An aspartate, the second of an adjacent pair on an acidic loop, lay at the heart of the site on this target, an SRCR domain-containing protein from Deuterostomia. The binder was a nanobody (VHH) of 113 residues. Every structure and outcome here was computed, and none was measured in an assay.

Target sequence: MHRLKKVRLVNGVQPGEGRLEIYHAGQWGTICDDGWDVNDVSVACRQLGYRNGGTPSVSSGFGFGSGTIWLDNVDCVGTETRIEHCPSQAWGDHNCGHDEDAGVYCYVPFD

Starting nanobody: DVQLQASGGGSVQAGGSLRLSCVASQNLDIFYDIGWYRQVPGSQRERVALIKGGRIKYAGSVEGRFTISRDNAKNSIYLQMNNLKPEDSAVYYCRATNLYSYWGQGTQVTVSS

Folding the sequences together gives this model.
Amino acid sequence: MHRLKKVRLVNGVQPGEGRLEIYHAGQWGTICDDGWDVNDVSVACRQLGYRNGGTPSVSSGFGFGSGTIWLDNVDCVGTETRIEHCPSQAWGDHNCGHDEDAGVYCYVPFD
Amino acid sequence: DVQLQASGGGSVQAGGSLRLSCVASQNLDIFYDIGWYRQVPGSQRERVALIKGGRIKYAGSVEGRFTISRDNAKNSIYLQMNNLKPEDSAVYYCRATNLYSYWGQGTQVTVSS
């Protein structure tokens, strides 16, 4: 894990997709999909190194996480450099279950 | 594009009630998540109520006092606010989300003691 990114993709079948997890307070955790939209995904994908945006995955399409749900109601405008800089509930403040884990399908350049 | 027009705000005494309405410019089918948010100057917006699929969620501070509903035939979203408190004073925004989020312009609610 790289401190600079603080995000990772889990359980994707190809590069650029997966459940989005964020590192905070010494542990990896998930993001609730309440209000999860293309602006949020654009920021997350850019933070992961995918500069072309993407589309949201909701309802734990990449499987359930098992740790802390770190963020809820993430409300990026789309220009932020890091997902944790977007407006949201406080860390760990949520009303979600892991059946609501957010993910991404980042657009990956065609080879 | 979806355009949302919020209304129904106003001034009311503590303990009173208000009903907010939000009319969408097009059909808000069941695939839209529908919510009400509020913002006090100097703070970020916070979620008050959300309809997401078959679930309804409320902020703890409003649970039992506020009710979110939708009328798909009228392209409308409602927030019934009962037993209002001064801390409920804010600008209230409706929101609809599918892949994109669309926000209403806001309606001011002011609760006096």

Numbering runs sequentially along each chain and follows no antibody scheme. The central aspartate was the target's Asp34, with more carboxylates nearby and an uncharged patch at Val38 and Pro56. Each round mutated the incumbent, the best design so far, and was judged against it.

## Round 1: L50F

Predicted affinity fell with L50F, in CDR2. The binder's Leu50 had packed against the target's Asp34, and the variant could not be docked with confidence. A bulky ring may have fitted poorly beside that carboxylate. The starting design remained the incumbent.

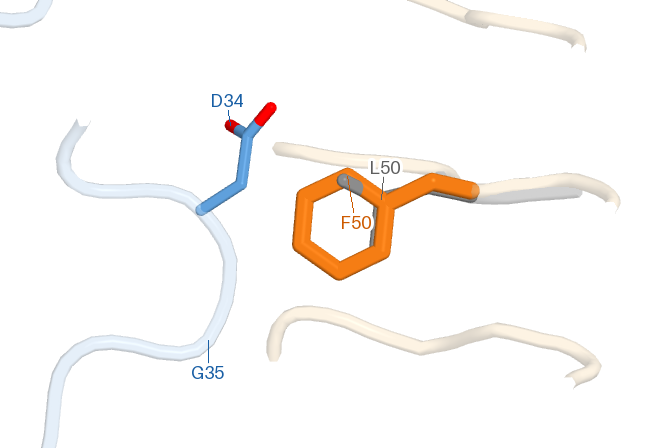
L50F beside the target's Asp34 and Gly35, with the old side chain gray, the new one orange and target residues blue. Here and below, any dashes link polar atoms that lie close in one sampled model; only those that persist from model to model count as bonds in the text.

## Round 2: L50F and Y100N

Pairing L50F with Y100N in CDR3 was expected to reduce affinity sharply, and no reliable pose emerged. The loss exceeded that from L50F alone, suggesting an added cost for replacing the binder's Tyr100, which had rested on the target's Val38, with a small polar residue.

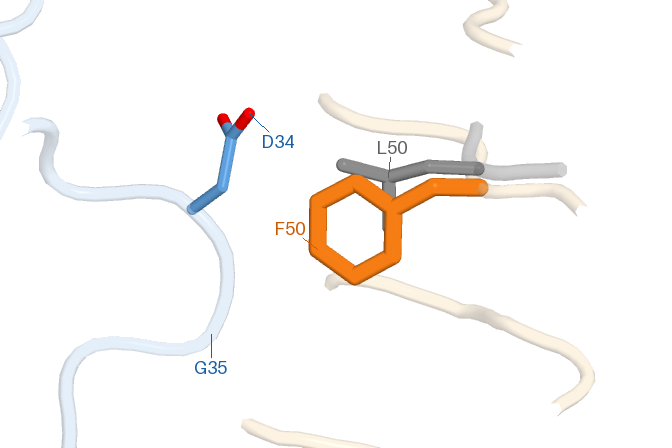
L50F with the target's Asp34 and Gly35.

## Round 3: R55F

R55F, in CDR2, brought a steep fall in predicted affinity. The binder's Arg55 had formed salt bridges with the target's Asp99 and Glu100 and packed on the latter. Phenylalanine offered no charge for those acids, which probably explained why the complex became uncertain.

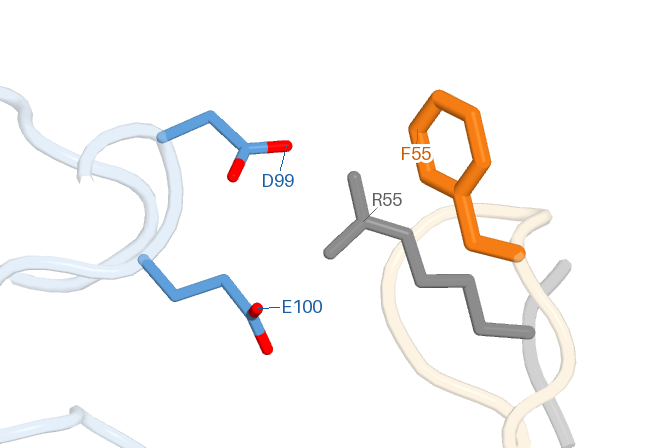
R55F with the target's Asp99 and Glu100.

## Round 4: R95Y

The CDR3 mutation R95Y was expected to reduce affinity greatly. The binder's Arg95 had bridged the target's Asp37 and Asp75 while hydrogen bonding to the Gly35 backbone. The variant had no dependable pose, and a neutral phenol seemed unable to replace a guanidinium serving three partners.

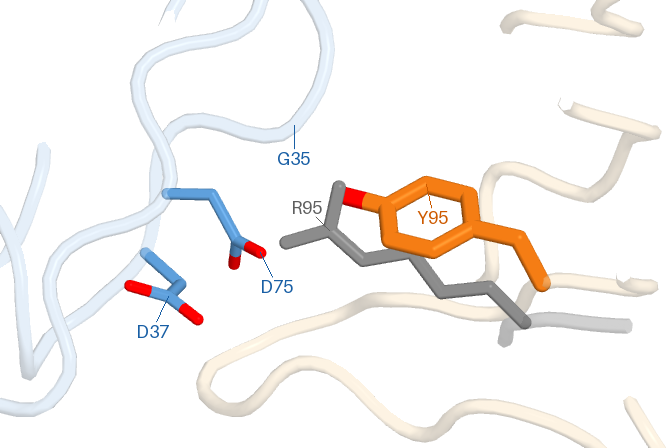
R95Y with the target's Gly35, Asp37 and Asp75.

## Round 5: Y100L

With Y100L in CDR3, predicted affinity dropped far below the incumbent's, and the binder's placement was unresolved. Leucine is hydrophobic too, so the contact between Tyr100 and the target's Val38 may have depended on the ring's size or flat shape.

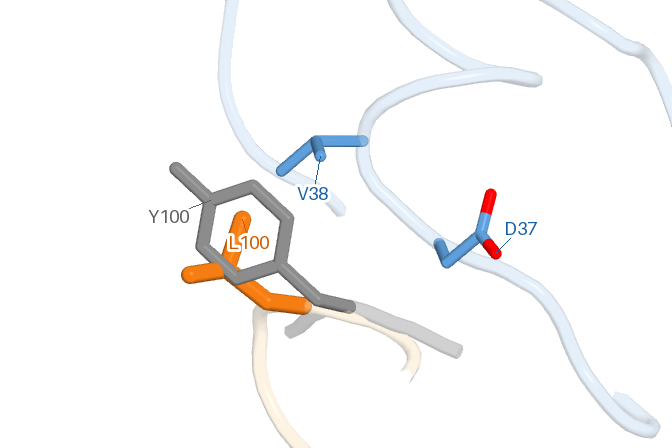
Y100L with the target's Asp37 and Val38.

## Round 6: K57I and T97I

Together, K57I in CDR2 and T97I in CDR3 lowered predicted affinity severely. The binder's Lys57 had paired with the target's Asp34 and Glu100 and packed on Asn95, while its Thr97 lay against the target's Gly35. No trustworthy pose resulted. Lost charge was a plausible cause, but neither mutation was tested alone.

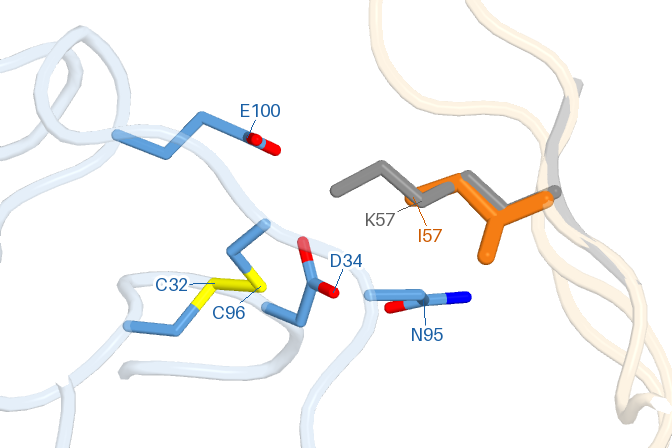
K57I overlaid on the incumbent's pose, with target residues including Asp34, Asn95 and Glu100.

## Round 7: L50Y

L50Y, in CDR2, was expected to reduce affinity. As with phenylalanine, the leucine's packing on the target's Asp34 gave way to an uncertain complex. Adding a hydroxyl did not rescue the ring, which pointed to bulk as the likely problem.

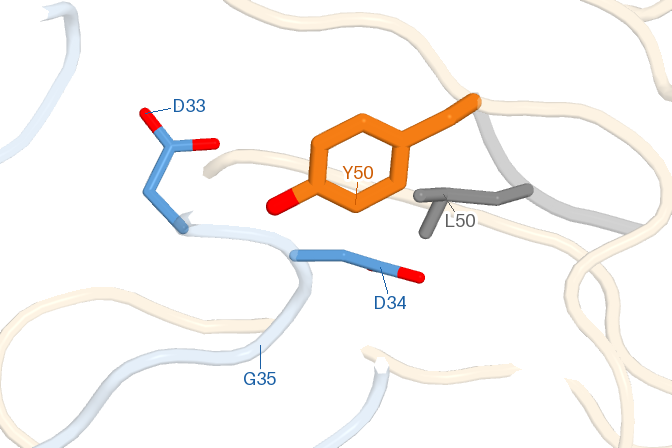
L50Y with the target's Asp33, Asp34 and Gly35.

## Round 8: S101A

Predicted affinity fell heavily with S101A in CDR3. The binder's Ser101 had hydrogen bonded to the target's Asp37, and the variant could not be placed reliably. Alanine differs only in lacking the hydroxyl, so that small group apparently mattered a great deal.

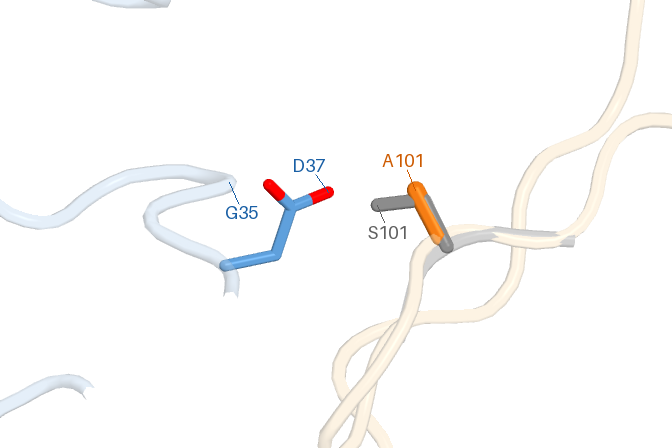
S101A overlaid on the incumbent's pose, with the target's Gly35 and Asp37.

## Round 9: R95H

A large fall in predicted affinity followed R95H, in CDR3, again without a credible pose. Histidine is shorter than arginine and mostly neutral at physiological pH. Like tyrosine, it probably could not bridge the target's Asp37 and Asp75.

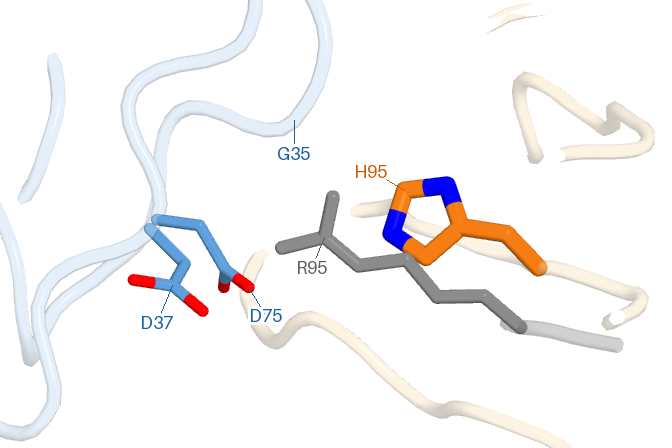
R95H with the target's Gly35, Asp37 and Asp75.

## Round 10: L99F

Predicted affinity rose with L99F, in CDR3. Like the leucine, the binder's Phe99 made a backbone-to-backbone hydrogen bond with the target's Val38 and packed on Pro56. Elsewhere, the binder's Lys57 gained packing on the target's Asp34. Aromatic rings stack well on proline, so a better fit there may have been responsible. This variant became the incumbent.

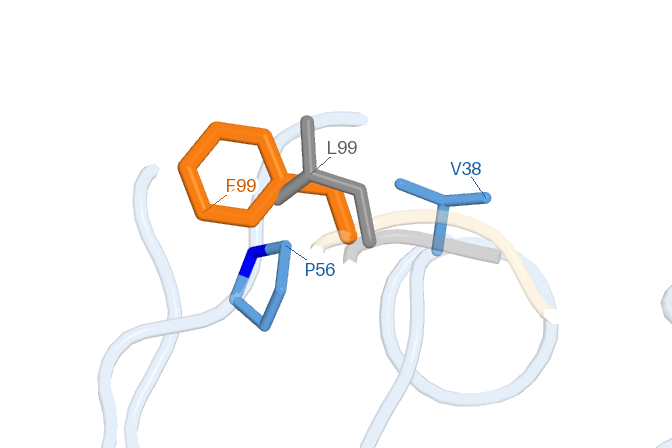
L99F with the target's Val38 and Pro56.

## Round 11: K52T

K52T, in CDR2, was expected to reduce affinity drastically. The binder's Lys52 had formed salt bridges with the target's Asp33, Asp34 and Glu100. Short, neutral threonine presumably left that cluster of charges uncompensated, and no convincing complex was found.

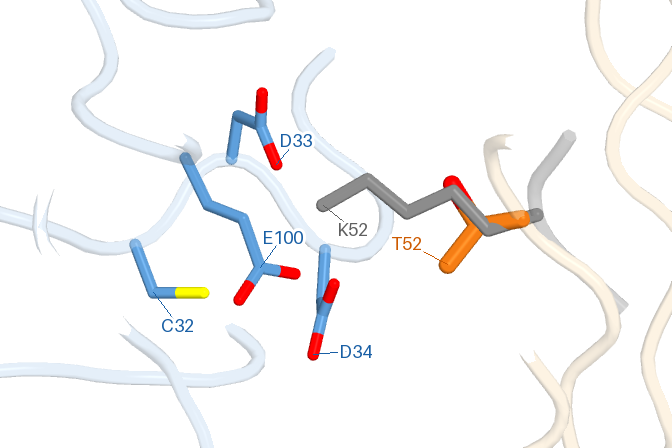
K52T overlaid on the incumbent's pose, with the target's Cys32, Asp33, Asp34 and Glu100.

## Round 12: L50N and G54D

The CDR2 pair L50N and G54D was expected to enhance affinity. The binder's Asn50 hydrogen bonded to the target's Asp34, where leucine had only packed, while position 54 made no lasting contact before or after. The binder's Asp33 gained a hydrogen bond to the target's Gly35 backbone, though it also came close to the like-charged Asp34. The binder's Thr97 packed on Gly35, and Lys57 lost its packing on Asp34.

A compact amide plausibly suited the carboxylate better than leucine or the rings had, but neither mutation was isolated. Both were carried forward.

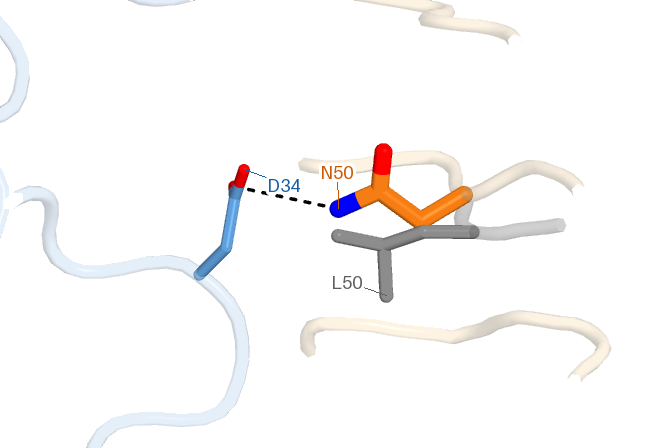
L50N with the target's Asp34.

## Round 13: D33E

D33E, in the binder's CDR1, raised predicted affinity and joined the incumbent. Glu33 kept the hydrogen bond to the target's Gly35 backbone and added packing on Asp34, while the binder's Thr97 stopped packing on Gly35. The like charges stayed close, so the benefit may have come from the extra methylene's reach and packing.

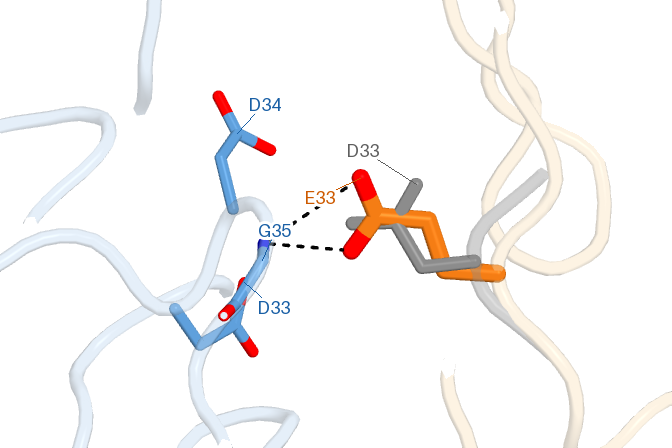
The binder's D33E with the target's Asp33, Asp34 and Gly35.

## Round 14: T97G

Predicted affinity declined with T97G in CDR3. The binder's Thr97 had only grazed the target's Gly35, Trp36 and Asp37, and glycine made no persistent contact. The binder's Arg95, however, lost both salt bridges and its hydrogen bond. Threonine may have held the loop in shape for that arginine.

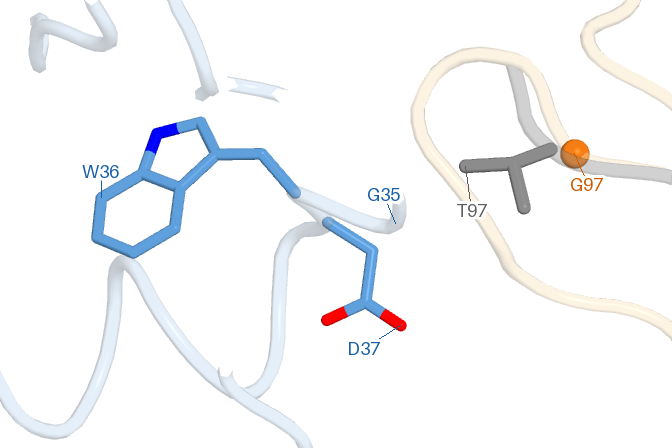
T97G with the target's Gly35, Trp36 and Asp37.

## Round 15: R95Y and Y100N

Combining R95Y and Y100N in CDR3 cut predicted affinity sharply. The binder's Tyr95 kept none of the arginine's contacts with the target's Gly35, Asp37 and Asp75, and Asn100 merely brushed Val38. The binder's framework Arg47 also lost its salt bridge to the target's Asp34. This agreed with rounds 2 and 4, though the cost could not be apportioned.

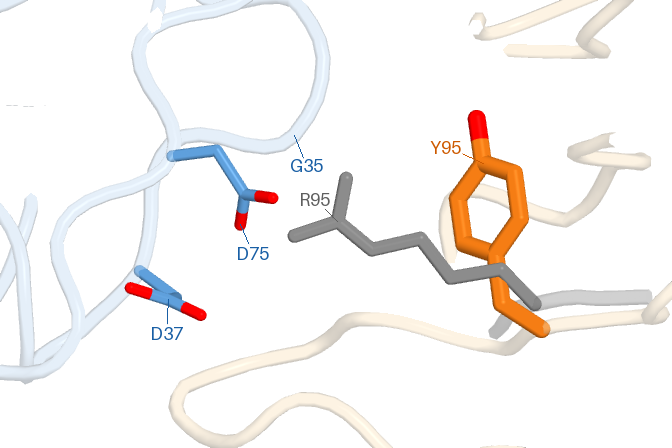
R95Y with the target's Gly35, Asp37 and Asp75.

## Round 16: R55N

R55N, in CDR2, was expected to reduce affinity. The arginine's salt bridges to the target's Asp99 and Glu100 vanished, leaving asparagine in faint contact with Glu100. With both a polar and an aromatic substitute falling short, this position appeared to need a long, positive side chain.

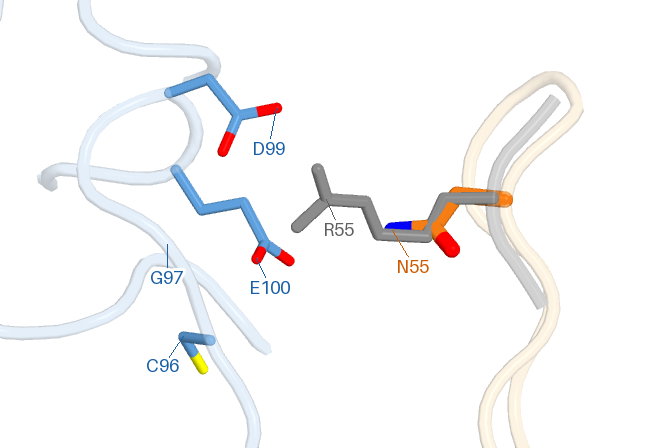
R55N with the target's Cys96, Gly97, Asp99 and Glu100.

## Round 17: R55I and F99R

Predicted affinity plunged when R55I in CDR2 was joined by F99R in CDR3, and the pose became unreliable. Isoleucine removed the charge facing the target's Asp99 and Glu100. Arginine replaced a ring that by now packed on the target's Thr55 as well as Pro56. Either change could have contributed.

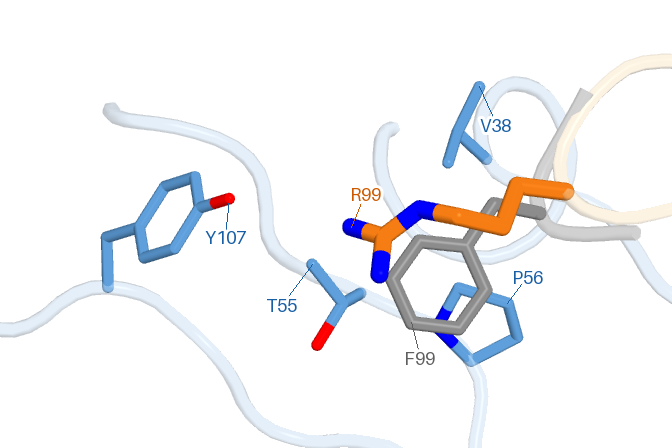
F99R with the target's Val38, Thr55, Pro56 and Tyr107.

## Round 18: K57N and F99Y

K57N in CDR2 with F99Y in CDR3 was expected to reduce affinity greatly. The binder's Tyr99 preserved the phenylalanine's contacts, whereas Asn57 had only a hydrogen bond to the target's Glu100 in place of two salt bridges and packing on Asn95. In the framework, Arg45 lost its bridge to the target's Asp75, and Arg47 its packing on Asn73. The binder's Tyr32 gained packing on the target's Val58 and hydrogen bonds to the backbone of Asp33 and Trp36. The missing lysine charge was the likelier cause, though it was not isolated.

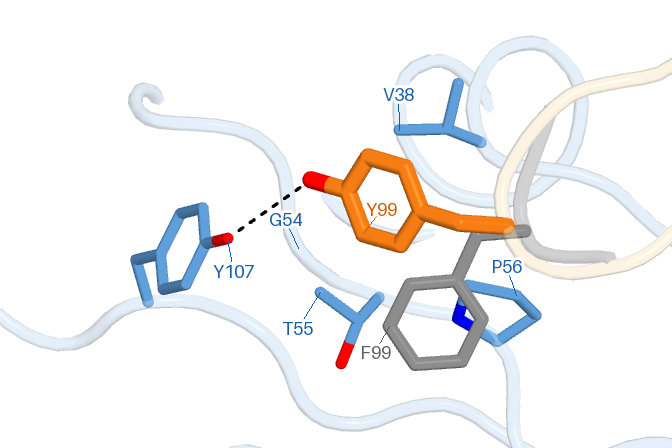
F99Y with target residues including Val38, Thr55 and Pro56.

## What the predictions favored

The best design was the incumbent from round 13, carrying D33E, L50N, G54D and L99F. Its predicted affinity was far above that of the start, and its interface was modelled with moderate confidence.

Final nanobody: DVQLQASGGGSVQAGGSLRLSCVASQNLDIFYEIGWYRQVPGSQRERVANIKGDRIKYAGSVEGRFTISRDNAKNSIYLQMNNLKPEDSAVYYCRATNFYSYWGQGTQVTVSS

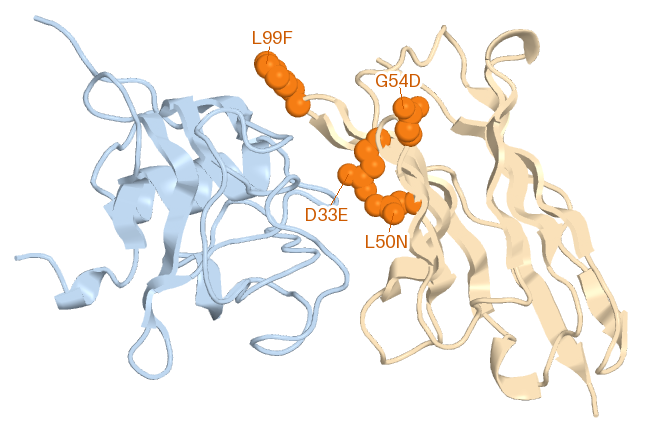
The final complex, with the target pale blue, the binder pale orange and the side chains that differ from the start as orange spheres.

Above all, the predictions favored long, positive side chains facing the target's acids. The binder's Lys52, Arg55 and Lys57 covered the target's Asp33, Asp34, Asp99 and Glu100, while its Arg95 spanned Asp37 and Asp75. Framework Arg45 and Arg47 added salt bridges but were never mutated.

Around those charges, the preferred binder residues were serine at 101 for the target's Asp37, glutamate over aspartate at 33, and asparagine at 50, tested only alongside G54D. Threonine at 97 seemed to support CDR3. On the uncharged patch, the predictions favored aromatic rings, with the binder's Phe99 on Thr55 and Pro56 and its Tyr100 on Val38.

The changes to avoid, by these predictions, were neutralizing the binder's positions 52, 55, 95 and probably 57, placing a ring at 50 or glycine at 97, shrinking Tyr100, and removing the hydroxyl of Ser101.